Substitutions in a minibinder against a mandelate racemase family protein

The target is a mandelate racemase/muconate lactonizing enzyme C-terminal domain-containing protein from Phycisphaerae, possibly just one domain of it.

Target sequence: MVVAHRGGIGTRMITRFATLSVPMPYALPVAHGLLQRDLAFVEANGCVAEISPLPGLHQESLAEALDDLAAGTLRTPSARFADSVLRAQLQCDVWTQRDSKRTLPAMNSLVVDEDAKLDEHSVIKVKIGREPSRDLPRLLSILERSPDCRLRLDGNRLLSLDQVLEVVSCLPQDRIEYVEEPLVDPARLPELAKVVPVALDESLHDPAASRHEDEAGAWVHVMKPTRLGSLEELGDEITCARNLQRDVVLTSCFESPWTLGVLCRVAQEYGLSRAQGLGTSNLYQDWPRINMASSLQDVELPELDWQPWI

The site spans helical residues from L161 to D174 and from R188 to V195, with loop residues such as L171, P172, V196 and P197. It mixes nonpolar side chains, charges and exposed backbone. The binder, a helical protein of 63 residues, starts from this sequence: MSFLERFKEAYSPSERRAVMKQLVRNPGAEYLWNTLEEETGLRLSREEKEEIVEAFKELLERE

All structures and binding effects here are computed, and none is measured. Each mutant is compared with the parent, the best design up to that point.

1. The binder's S14, in helix 2, hydrogen bonds to the target's D162. Please excuse the basic question, but what does S14E do to affinity for the target? It is predicted to reduce it. The mutant finds no reliable placement, probably because a hydroxyl that can donate a hydrogen bond to aspartate gives way to a repelling charge.

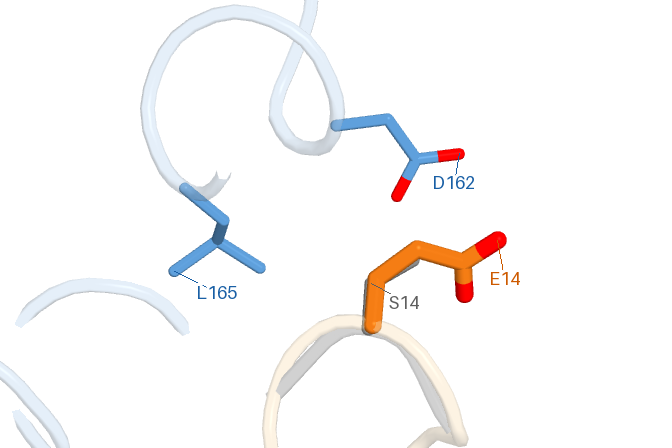
S14E is overlaid on the parent's pose near D162 and L165, with the old side chain gray, the new one orange and target residues blue. The close-ups each come from a single predicted structure, whose polar contacts are dashed; the text goes by what most predictions agree on, which may be fewer bonds.

2. The binder's S12 lies in the loop before helix 2 and has no steady target contact. Is S12E a neutral change as far as binding goes? No, in this parent it is computed to be detrimental, and the pose becomes uncertain. No lost contact explains this, though another acid may be unwelcome where the binder's E15 already sits near the target's E191.

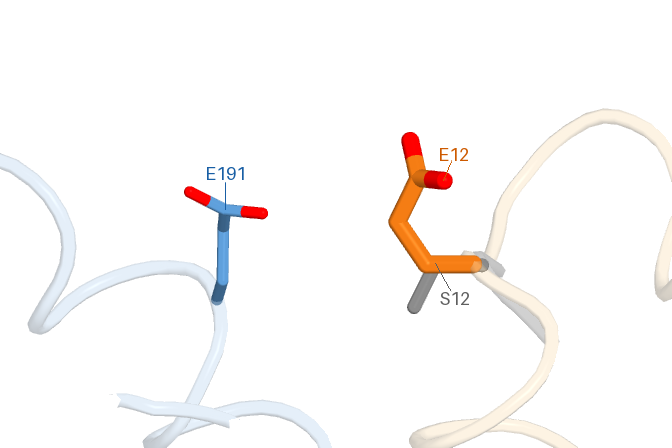
S12E is overlaid on the parent's pose near the target's E191.

3. The binder's R25, in helix 2, hydrogen bonds to the backbone of the target's S169. Does R25Q hurt or help binding? It hurts, according to the prediction, and leaves no dependable pose. Glutamine may be too short to keep that bond while offering little nonpolar surface in return.

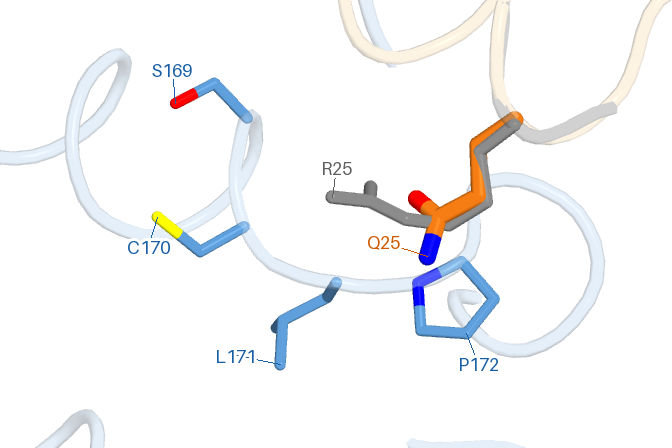
R25Q is overlaid on the parent's pose beside the target's S169, C170, L171 and P172.

4. The binder's E38, in helix 3, rests against the target's A216. Would E38S help or hurt the interaction? It is predicted to help. Serine only grazes A216, so the contacts do not explain the gain, although shedding a charge with no partner might contribute. E38S is carried forward.

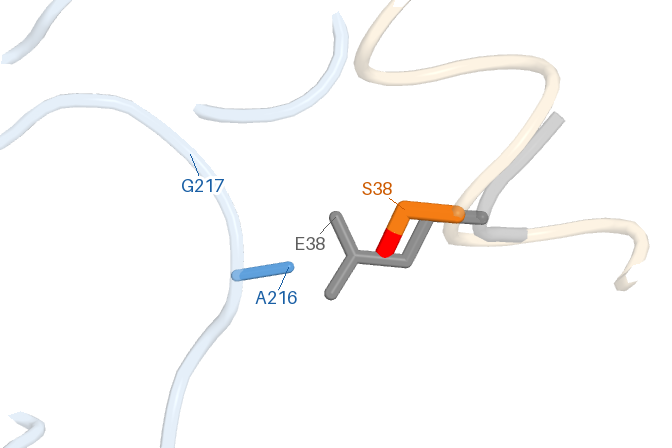
E38S is shown beside the target's A216 and G217.

5. The binder's E15, in helix 2, lies against the target's like-charged E191 and forms a salt bridge with its K194. Loop residue N26 brushes the target's D174, and E39 in helix 3 leans on K194. What does E15D/N26P/E39R do to affinity? It is expected to reduce it greatly, and the binding mode is unresolved. Aspartate keeps the charge conflict, proline constrains the loop and arginine brings positive charge toward a lysine, but none can be blamed individually.

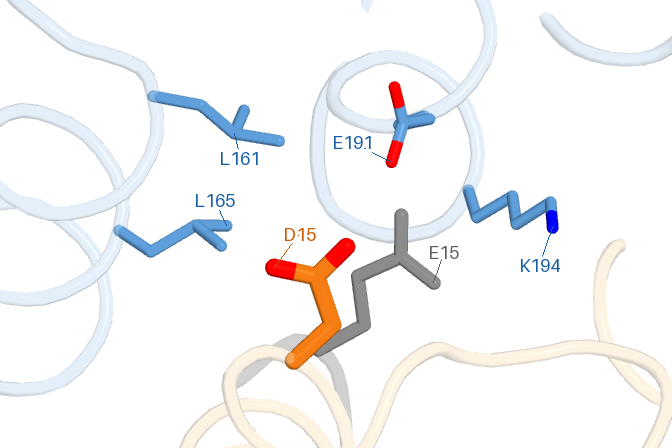
E15D is overlaid on the parent's pose near the target's L161, L165, E191 and K194.

6. In this parent, the binder's R25 hydrogen bonds to the target backbone at S169 and L171 and touches C170. Is R25L neutral for binding? No, it is modelled as beneficial. Leucine nestles against the target's L171 and P172, and the binder's N26 gains a hydrogen bond to D174. Given glutamine's result, nonpolar packing seems to be what repays the loss of arginine's bonds. R25L joins the parent.

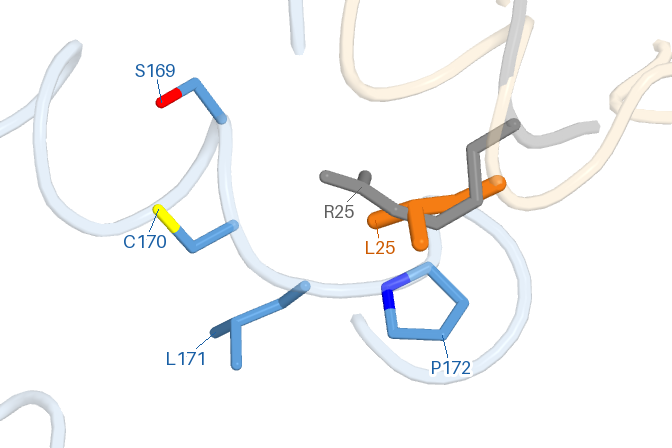
R25L is shown with the target's S169, C170, L171 and P172.

7. The binder's S12 still lacks a steady contact. With E38S and R25L in place, does S12E hurt or help? It is predicted to hurt badly, with no trustworthy pose. The binder's E15 remains near the target's E191, so crowding of negative charge is again plausible.

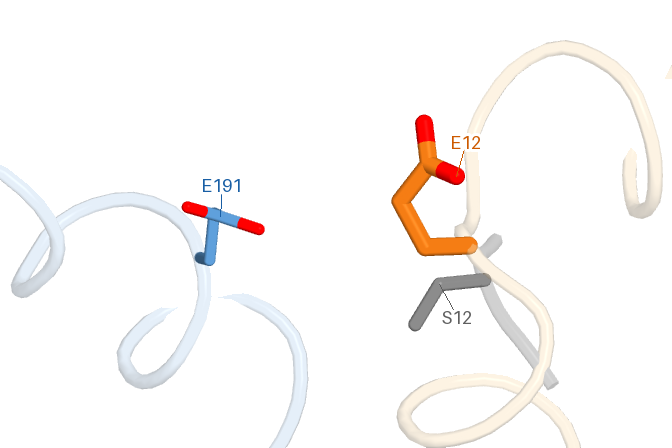
S12E is shown near the target's E191.

8. The binder's N26, in the loop after helix 2, now hydrogen bonds to the target's D174. Would N26E help or hurt? The computation says it hurts greatly, and the mutant has no settled placement. An amide can donate a hydrogen bond to aspartate, whereas glutamate brings a like charge for which this parent apparently cannot compensate.

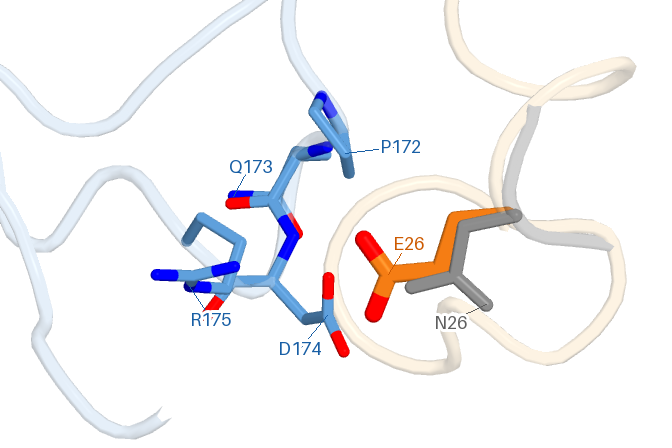
N26E is overlaid on the parent's pose by the target's P172, Q173, D174 and R175.

9. The binder's E39 lies against the target's K194. What does E39D do to affinity? It lowers predicted affinity sharply. Aspartate hardly reaches K194, which suggests that length matters here even when the charge is conserved.

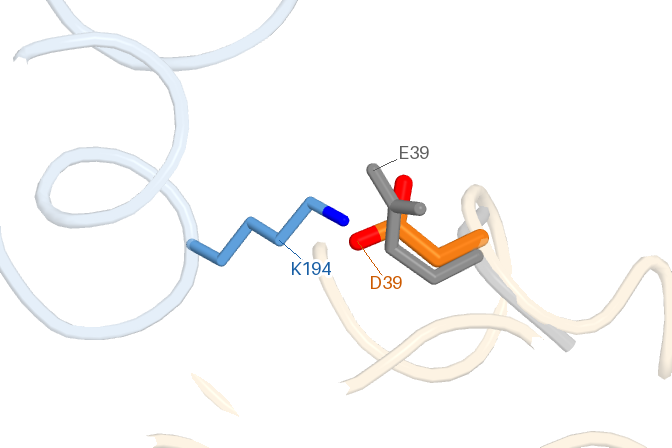
E39D is shown with the target's K194.

10. The binder's K21, in helix 2, touches the target's S169. Loop residue A29 meets the target's Q173, and L32 in helix 3 covers Q173 and V195. Is K21R/A29Y/L32E neutral? No, it is computed to be highly detrimental, leaving the pose in doubt. A bulky ring may crowd Q173, and a carboxylate suits valine poorly, but the substitutions are not tested separately.

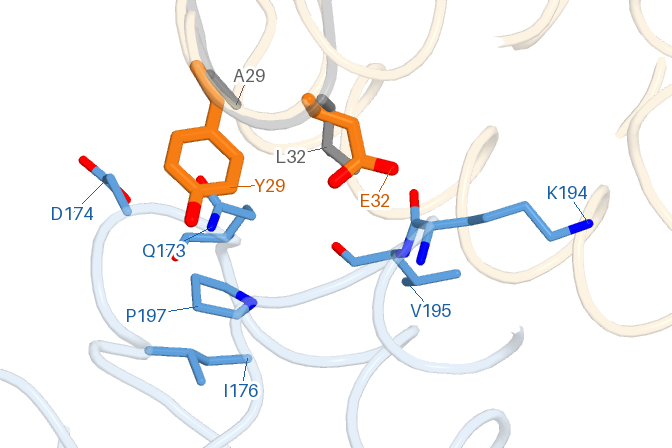
A29Y/L32E is overlaid on the parent's pose near the target's Q173, D174, I176, K194, V195 and P197.

11. The binder's Y11, in the loop after helix 1, lies along the target's K194. Does Y11Q hurt or help binding? It is expected to hurt severely, and no convincing pose emerges. An aromatic ring offers lysine a broad surface that glutamine probably cannot replace.

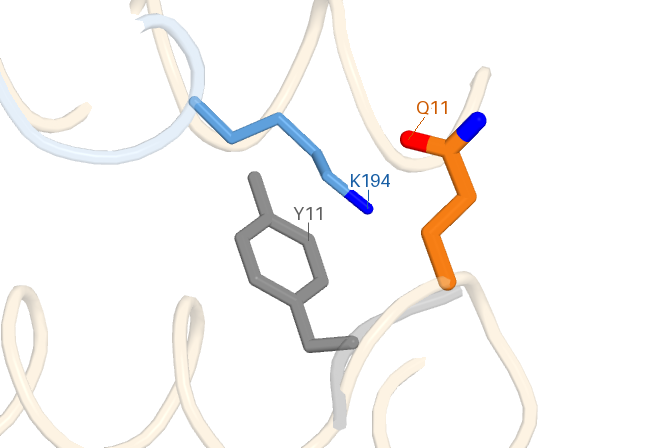
Y11Q is overlaid on the parent's pose beside the target's K194.

12. The binder's E15 still pairs with the target's K194 while sitting close to E191. Would E15V help or hurt? It is predicted to help greatly. Valine settles against E191. Elsewhere, the binder's Q22 gains hydrogen bonds to the target backbone at L171 and Q173, and its E39 forms a salt bridge with K194. Relieving the repulsion seems to be worth more than the original ion pair. E15V is kept.

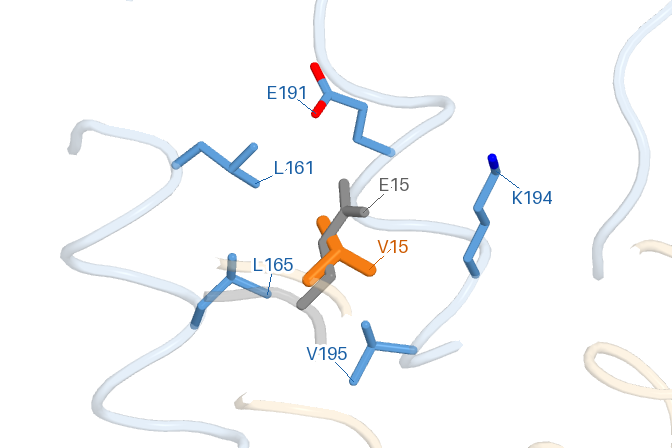
E15V is shown among the target's L161, L165, E191, K194 and V195.

13. The binder's S12 now hydrogen bonds to the target's E191, its N26 bonds to D174, and its A29 skims Q173. What does S12E/N26E/A29S do to affinity? It raises it in the prediction. E12 forms a salt bridge with the target's R188 while lying against the like-charged E191. E26 bonds to the backbone of Q173 and D174, though it sits against D174's like charge. S29 hydrogen bonds to Q173, and the binder's V15 now touches K194. The binder loses Q22's bond to the Q173 backbone, Y31's bond to the A218 backbone and E39's salt bridge. Both glutamates fared poorly alone in earlier parents, so context appears to matter: removing E15 may accommodate E12, and S29 may support the loop carrying E26. No single substitution can take the credit, and all three are carried forward.

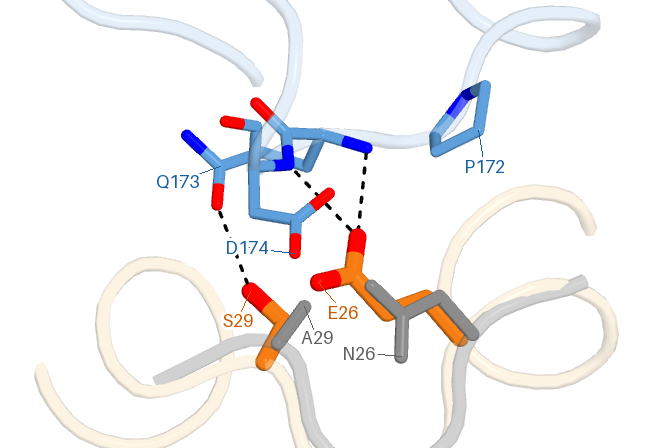
N26E/A29S is shown with the target's P172, Q173 and D174.

14. The binder's S2, near the N-terminus, has no steady target contact. Is S2T neutral for binding? Yes, it is predicted to be about neutral. Threonine makes no lasting contact either, which likely explains the result, and the parent stays.

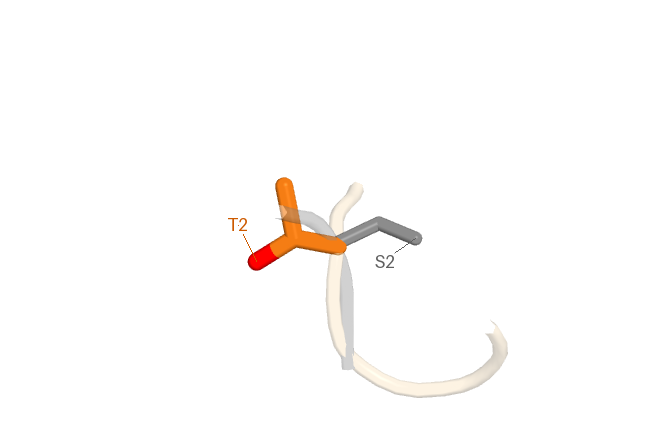
S2T is shown, with no target residue near enough to draw.

The best design overall carries S12E/E15V/R25L/N26E/A29S/E38S. Its predicted binding is far better than that of the start, and its interface is modelled with confidence.

Final sequence: MSFLERFKEAYEPSVRRAVMKQLVLEPGSEYLWNTLESETGLRLSREEKEEIVEAFKELLERE

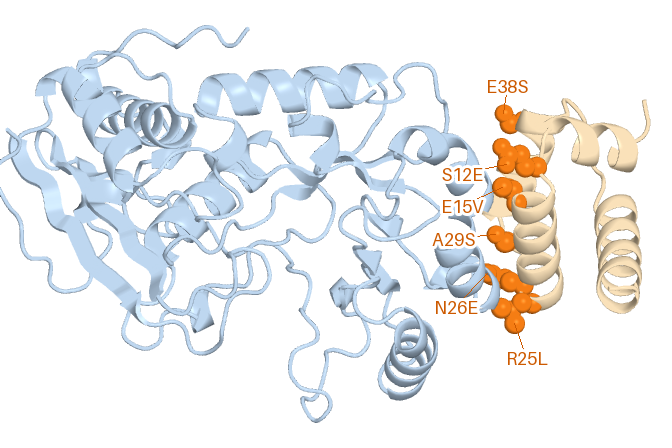
The whole final complex has the target in pale blue, the binder in pale orange and the side chains that differ from the start as orange spheres.

What does this target want from a binder? Around its K194, the predictions favor an aromatic at binder position 11, an uncharged valine at 15 and a full-length glutamate at 39, alongside T35 and a backbone hydrogen bond from A10. They favor leucine at 25 against the target's L171 and P172, serine at 14 as a donor to D162, and serine over glutamate at 38. The binder's A18, Y31 and L32 cover the nonpolar patch around V195, and Q22 and Y31 bond to target backbone, although none of these is tested alone.

The predictions argue against glutamate at 14 or 15, facing the target's acids, and against glutamine at 11 or 25 and aspartate at 39. Glutamates at 12 and 26 are favored only together, in a design that also has V15 and S29, where they find partners in R188 and the target backbone.